Designing a minibinder against a DUF985 protein

How does a small helical protein grip a site that mixes aromatic rings, charged side chains and exposed backbone? It must cover the greasy parts while giving partners to the polar groups it takes away from water. Our target, a DUF985 domain-containing protein, poses this problem. Nothing here is measured: every structure and every effect on binding is a computed prediction.

Target: MHPTAAALIRSLDLAPHPEGGHYRRIHASARQVTDNGQTRPAMTAIRFLLSAGECSAWHRVDAEETWHWQLGDALELLIYDTCTEQVQRVIVDAAERGEPMHVVPAGCWQAARSLGDFTLAGCTVSPGFVWEGFALLDKASPLAARLATLLPR

Starting binder: SLKEILEELLKEFRKLLKKAGFDPSLMFLKEMFEDLMNHLEQGQLEKVIKLLKKAIKFFKQYAKKNGNSESEEDIQEFFKKAEKKLKKQ

Predicted structure:
């Protein structure tokens, strides 16, 4: 692990995430909203760090998620929409090099990796993140096979 | 009843997470526990079962990579008990 990434994990108290990488929730709104009969915070925010050699595995969130580039190298973000069956590739980076903010629509599958030594990002979710609305893609699923055929190589 | 089984399981889970203290590697379980309690308080028992099964799966993946602290062993044993009880449902 790059020394700067290791230092950030310690100084920001980041913890392993089931999708890969390290995170810490830094905010959950006190204001609650009702979404499909379920009460949840109006928004949540995390810090998220991806090091070289690890990835944010294919996952899905039932709310809009915005990636905010903060520090380090560029981040490759992949978005798959089951309705259009298309993969979108986004480079999340400082504004002069890429998109510093990008919104992943609710229900889209997404995956990410740092294109260098590490990337520190912020991730905001609206309505706020709940674990019930989070899913990791089963590698044995038909969708995993489809995603393998849609990507280069 | 199913509700009473889930209440007892979550009461035990709370005690284990409190005993674990400030273990950063278990942060996702602490967050999932808060969501489990929210579903239970709203009477959403099927969602409690689904989310508890998800927590078990994520913890198994975490335990495979690393970690065999005393707290993690207690959580592993709890999850084995929980899986057994949930299969009866």
């Amino acid at each position: 692990m790059h020394p700067t990434a290791a230092a950030l994990i310690r100084s920001l108290d980041l913890a392993p995430h089931p999708e890969g990488g390290h995170y810490r929730r830094i905010h959950a709104s006190a204001r609650q909203v009702t979404d499909n009969g379920q009460t949840r915070p109006a928004m949540t925010a995390i810090r998220f760090l991806l090091s070289a050699g690890e990835c944010s595995a294919w996952h899905r969130v039932d709310a809009e998620e915005t990636w905010h580039w903060q520090l380090g190298d560029a981040l490759e973000l992949l978005i798959y929409d089951t309705c259009t069956e298309q993969v979108q590739r986004v480079i999340v980076d400082a504004a002069e090099r890429g998109e510093p903010m990008h919104v992943v629509p609710a229900g889209c599958w997404q995956a990410a990796r740092s294109l260098g030594d590490f990337t520190l990002a912020g991730c905001t979710v609206s309505p706020g993140f709940v674990w019930e609305g989070f899913a990791l893609l089963d590698k044995a699923s038909p969708l995993a096979a489809r995603l393998a055929t849609l990507l280069p190589r | 009843s199913l509700k009473e089984i889930l209440e007892e399981l979550l009461k035990e889970f709370r005690k284990l997470l409190k005993k674990a203290g400030f273990d950063p590697s278990l942060m996702f379980l602490k967050e999932m526990f808060e969501d489990l309690m929210n579903h239970l308080e709203q009477g959403q028992l099927e969602k409690v079962i689904k989310l508890l099964k998800k927590a078990i799966k994520f913890f198994k993946q975490y335990a495979k990579k690393n970690g065999n602290s005393e707290s993690e062993e207690d959580i592993q044993e709890f999850f084995k008990k929980a899986e057994k009880k949930l299969k009866k449902q």

Numbered residues are the binder's unless assigned to the target. At the start, F28, E31, M32 and D35 on helix 2 and L51, K54 and F58 on helix 3 surround target W131. Each trial alters the working design, the best so far.

Trial 1. Do D to Y at position 35, L to Y at 51, F to M at 58 and Q to M at 61 affect binding at all?

Result: Yes, they are predicted to weaken it greatly. Y35 moves a backbone hydrogen bond from target W131 to F129, Y51 leaves target W131 for E132, and M58 cedes target L136 to M61. A looser hold on the tryptophan may be the cost.

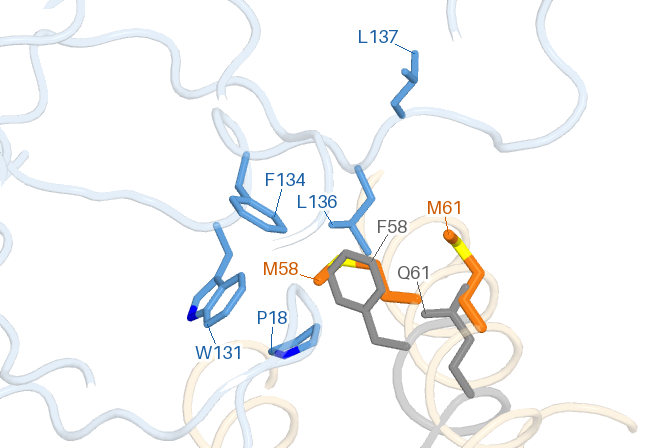
F to M at 58 and Q to M at 61 near target W131 and L136, with old side chains gray, new ones orange and target residues blue. Here and below, any dashes link polar atoms that lie close in one sampled model; the text goes by what most predictions agree on, which may be fewer bonds.

Trial 2. Are E to Y at position 31, Q to T at 42, K to R at 54 and F to L at 58 bad news?

Result: Yes, predicted binding suffers badly. No reliable complex emerges. The swaps remove E31, which hydrogen-bonds to target Y23 and W131, and K54, which bonds to the backbone of target W131, E132 and F134. Either loss could matter.

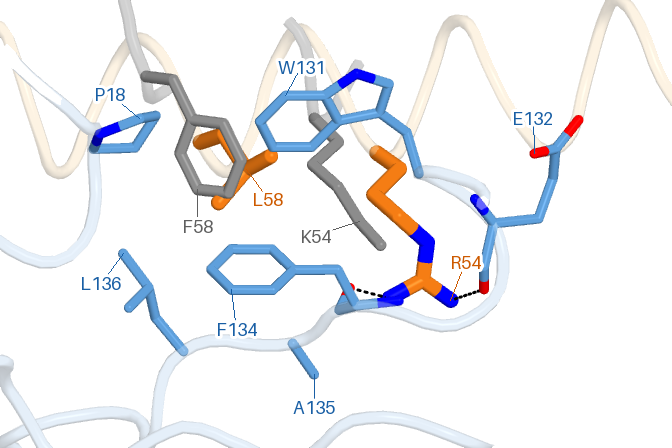
F to L at 58 and K to R at 54 near target W131 and F134.

Trial 3. Would E to K at position 31 and K to R at 54 make the binder better?

Result: Probably not; it looks far worse, with no dependable placement. E31 forms a salt bridge with target R25, which lysine would presumably repel, and arginine's broad tip may fit poorly where K54 sits.

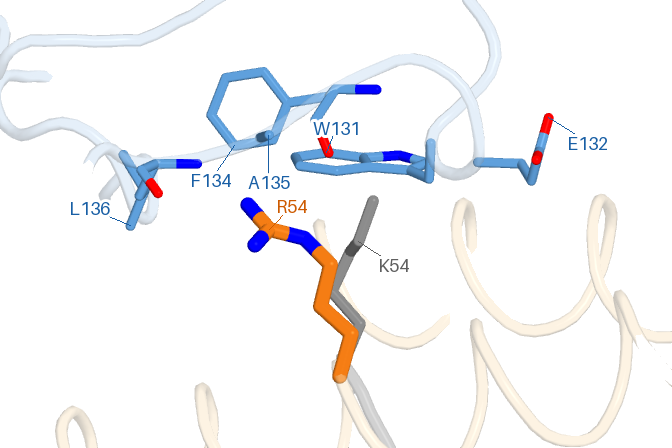
K to R at 54, overlaid on the earlier pose, near target W131, E132 and F134.

Trial 4. Do F to Y at position 28 and M to I at 32 push affinity up or down?

Result: Far down, in the prediction. Both new residues still touch target W131, but position 28 loses its backbone hydrogen bond to target Y23, and K54 loses its bond to target W131. Even conservative swaps can apparently disturb neighboring bonds.

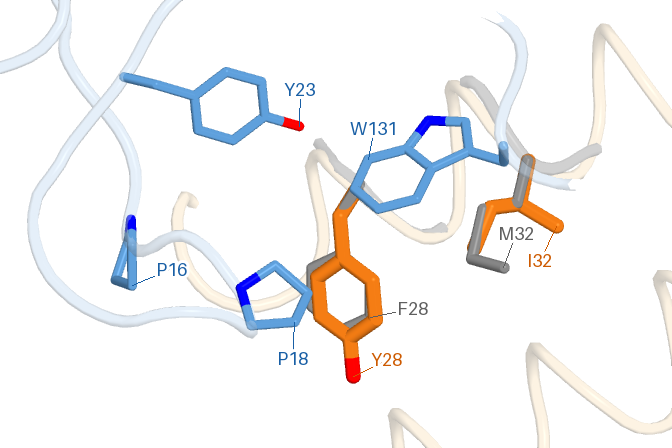
F to Y at 28 and M to I at 32 near target Y23 and W131.

Trial 5. Do F to R at position 58 and Q to E at 61 do anything to binding?

Result: Yes, modelled binding weakens sharply, and the binder's position becomes uncertain. F58 lies against target P18, W131, F134 and L136, a nonpolar patch that probably resists a charge.

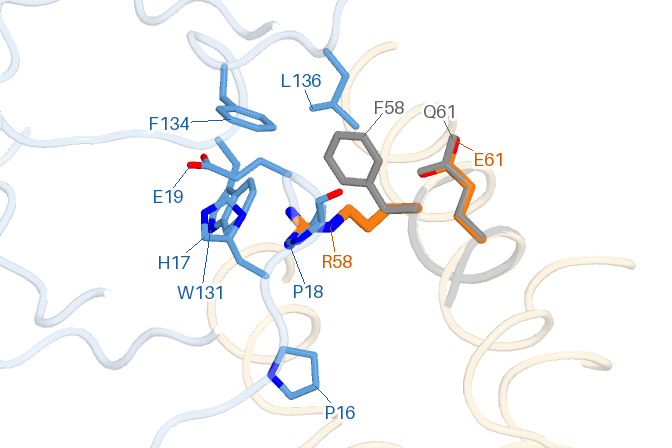
F to R at 58 and Q to E at 61, overlaid on the earlier pose, near target P18 and L136.

Trial 6. Frankly, do S to N at position 25, D to G at 35, L to I at 51 and K to Q at 54 spell trouble?

Result: Yes, predicted binding suffers. G35 gives up the bond to target W131, I51 shifts from target W131 to E132, and Q54 keeps backbone bonds to target W131 and F134 but misses E132. Glutamine seems only a partial substitute for lysine.

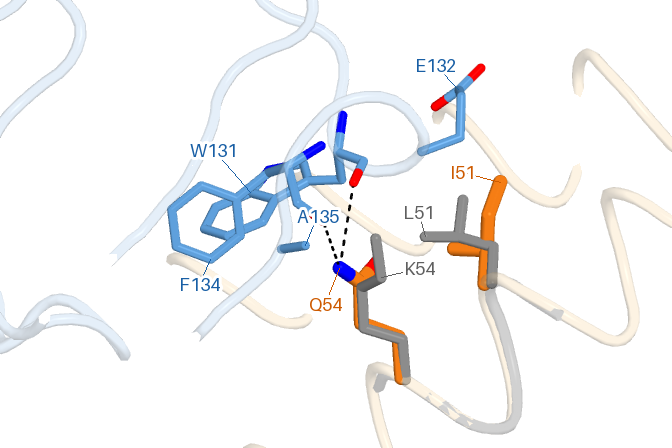
K to Q at 54 and L to I at 51 near target W131 and E132.

Trial 7. Would M to R at position 27, F to W at 28, F to L at 58 and Y to F at 62 improve the binder?

Result: Probably, yes; this becomes the working design. On helix 2, R27 turns a glancing contact into a salt bridge and backbone hydrogen bond with target D13, while W28 adds packing against target Y23. On helix 3, L58 releases target P18, and F62 reaches target P16 and H17, where tyrosine makes no lasting contact. No swap can claim the gain alone.

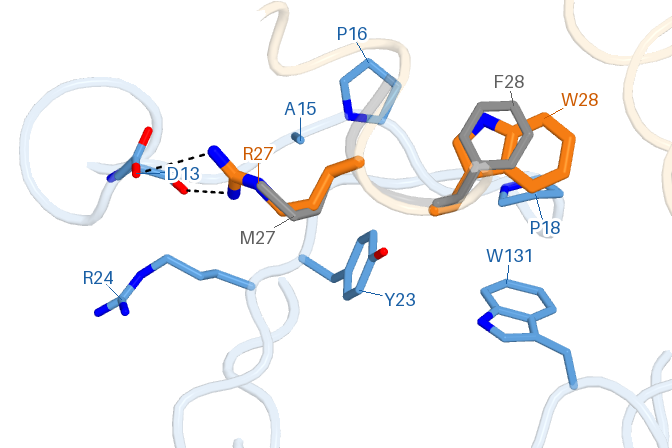
F to W at 28 and M to R at 27 near target D13, Y23 and W131.

Trial 8. Which way do W to M at position 28 and L to W at 58 move affinity?

Result: Steeply down, as computed. Both keep their packing partners, but M28 lacks the backbone bond to target Y23, and E31 stops resting against target W131. The large ring at 28 may help seat helix 2.

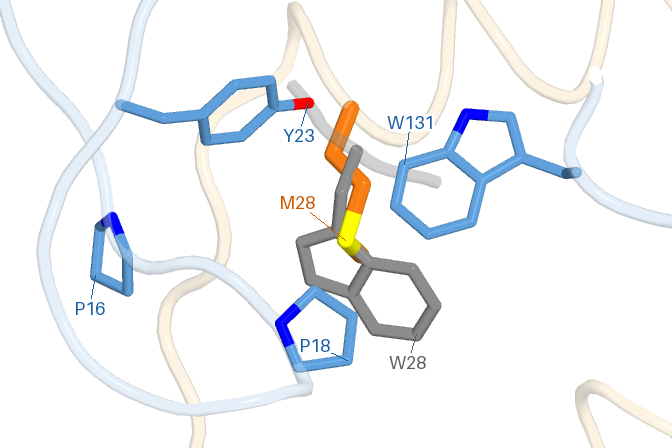
W to M at 28 near target P18, Y23 and W131.

Trial 9. Do E to P at position 31 and F to I at 62 change binding?

Result: Yes, it is predicted to be much weaker. P31 loses glutamate's hydrogen bonds, D35 and K54 let go of target W131, and I62 slips to target P18. Proline may also distort the helix.

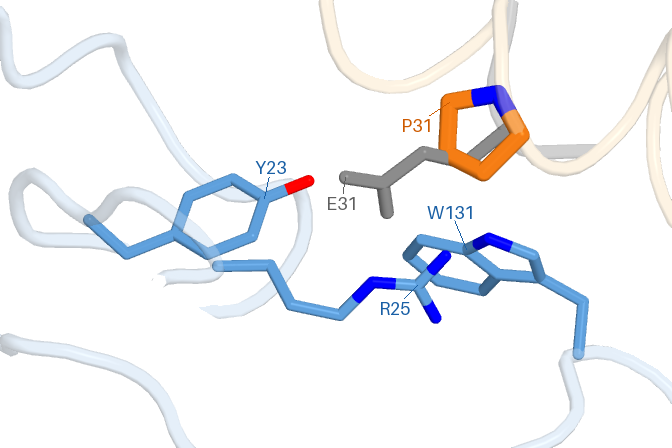
E to P at 31 near target Y23, R25 and W131.

Trial 10. Are E to P at position 31, K to R at 47, K to H at 54 and K to R at 57 bad for binding?

Result: Yes, modelled binding suffers heavily. P31 only grazes target W131, and the shorter H54 misses the backbone of target E132. On helix 3, R47 meets target Q38, while R57 holds nothing. The lost hydrogen bonds are the likely cause.

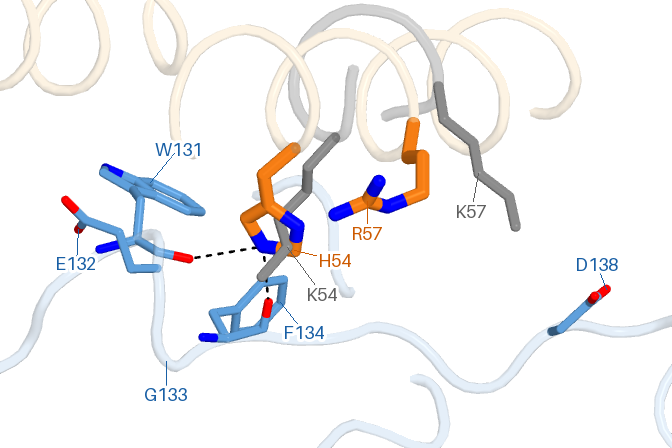
K to H at 54 and K to R at 57 near target E132, F134 and D138.

Trial 11. Would W to I at position 28 and K to F at 54 help?

Result: Probably not; the design looks far worse and cannot be placed reliably. Isoleucine lacks tryptophan's broad face, and a phenyl ring cannot donate lysine's hydrogen bonds, so two anchors are presumably gone.

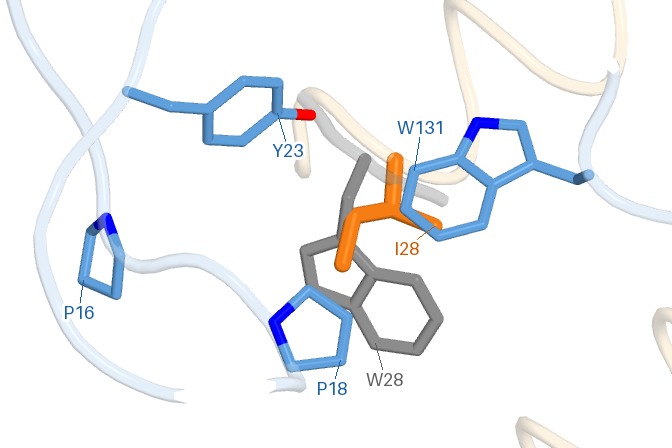
W to I at 28 near target P18, Y23 and W131.

Trial 12. What do you think: do R to H at position 27 and K to R at 47 raise or lower affinity?

Result: Neither, the prediction suggests, so the working design stays. H27 keeps the backbone bond to target D13 but loses the salt bridge, while R47 gains one with target E132. The changes may cancel.

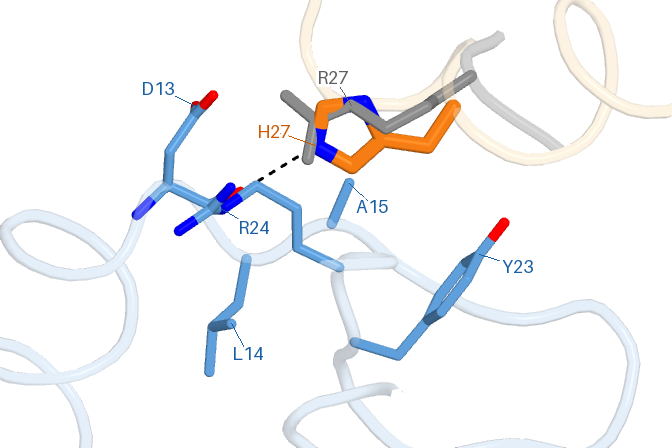
R to H at 27 near target D13, A15 and Y23.

Trial 13. Do L to W at position 58 and F to H at 62 make any difference?

Result: Yes, computed binding weakens. W58 adds contact with target P18, but the more polar H62 leaves target P16 and H17. Extra bulk at 58 apparently does not compensate.

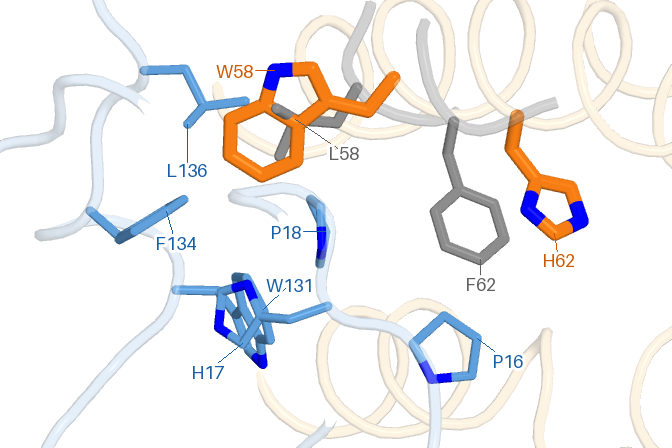
L to W at 58 and F to H at 62 near target P16, H17 and P18.

Trial 14. Are P to I at position 24, K to M at 54, K to T at 57 and L to R at 58 bad news?

Result: Yes, predicted binding falls sharply, with no trustworthy arrangement. M54 has no side-chain donor for the target backbone, and R58 would bring charge to the nonpolar patch. Both are plausible causes.

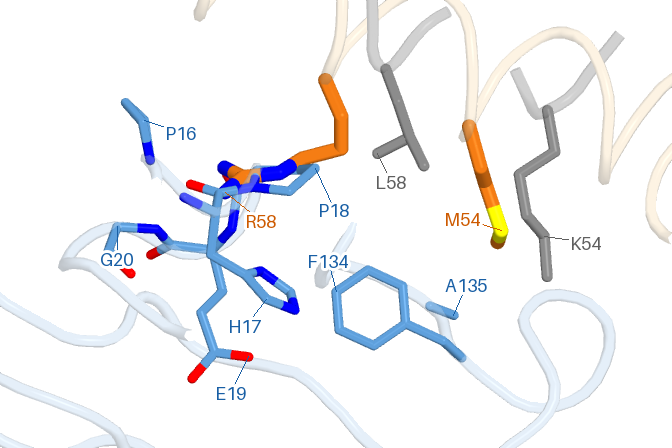
L to R at 58 and K to M at 54, overlaid on the earlier pose, near target P18 and F134.

Trial 15. Would P to T at position 24, S to F at 25, E to F at 31 and M to V at 32 give a better binder?

Result: Probably not; it looks much worse, and its placement is unresolved. F31 cannot replace glutamate's hydrogen bonds, and V32 may be too short to cover target W131 as methionine does.

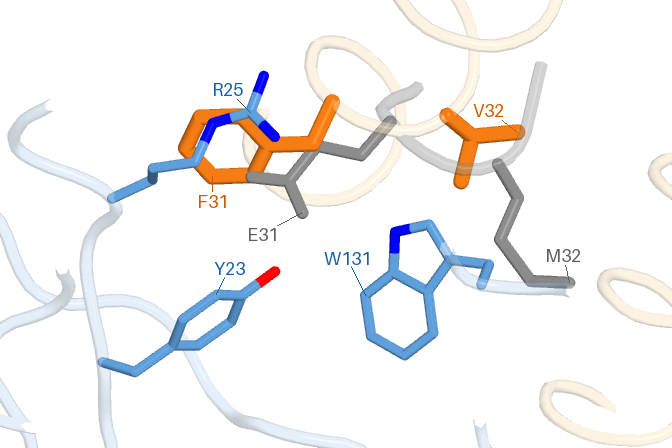
E to F at 31 and M to V at 32 near target Y23, R25 and W131.

Trial 16. Do D to E at position 35 and K to A at 88 send affinity up or down?

Result: Up, by prediction, and both swaps enter the working design. One carbon longer, E35 keeps the backbone bond to target W131, adds one to target E132, and lies against target V130 and W131. Position 88, on helix 4, has no steady target contact, so E35 is the likelier cause, though it is not tested alone.

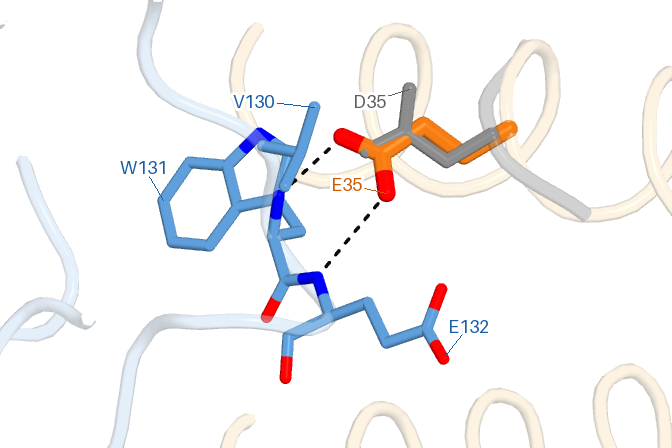
D to E at 35 near target V130, W131 and E132.

Trial 17. Do K to R at position 50 and E to S at 72 alter binding at all?

Result: Not really; they are predicted to be neutral and are not kept. R50, on helix 3, gains a salt bridge with target E132 as K57 loses one with target D138, perhaps an even trade. Position 72, on helix 4, stays out of contact.

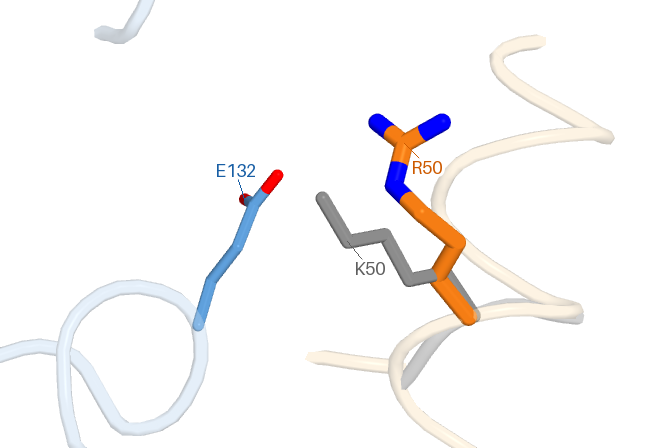
K to R at 50 near target E132.

Trial 18. Do P to W at position 24 and W to M at 28 hurt?

Result: Yes, modelled binding suffers greatly. W24, on helix 2, settles against target P16, but M28 loses target Y23, and E31 loses its salt bridge with target R25 and its packing on target W131. A ring at the edge seems unable to replace one at the center.

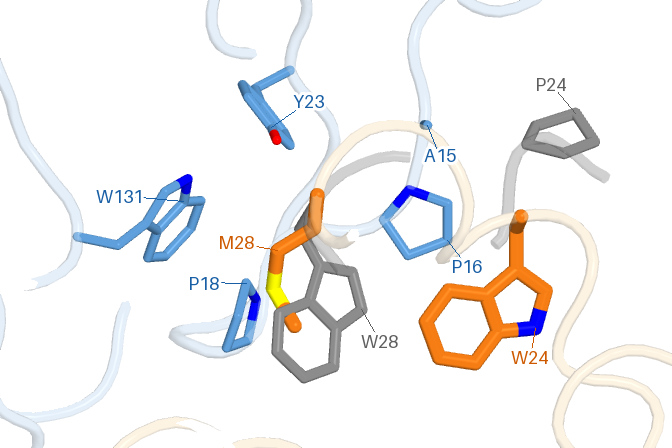
W to M at 28 and P to W at 24 near target P16, Y23 and W131.

The best design overall carries the swaps of trials 7 and 16, giving R27, W28, E35, L58, F62 and A88: SLKEILEELLKEFRKLLKKAGFDPSLRWLKEMFEELMNHLEQGQLEKVIKLLKKAIKLFKQFAKKNGNSESEEDIQEFFKKAEKKLKAQ

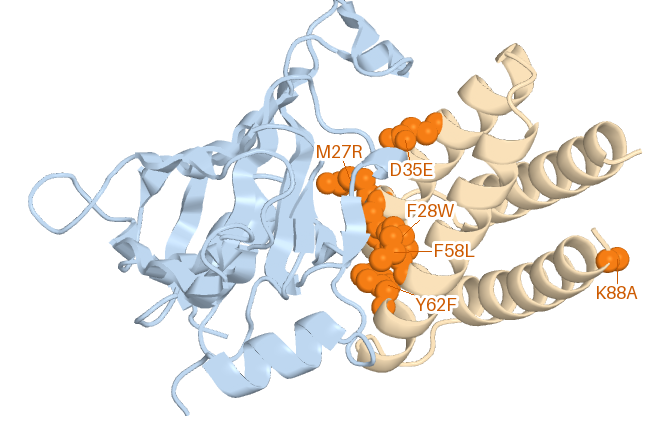
The final complex, with the target pale blue, the binder pale orange and side chains changed from the start as orange spheres.

What, then, does this target want? Since swaps always come in groups, each preference is an inference. The predictions favor enclosing target W131 with tryptophan at 28 and nonpolar M32, L51 and L58, with phenylalanine at 62 reaching target P16 and H17. They also favor precise polar partners: glutamate at 31 for target Y23, R25 and W131, and glutamate at 35 and lysine at 54 for the backbone around target E132. The rim looks more tolerant, with arginine or histidine at 27 bonding to target D13, and new salt bridges to target E132 bring no net gain when others are lost. The predictions argue against replacing E31 or K54, shrinking W28, putting charge at 58, or placing proline in the middle of helix 2.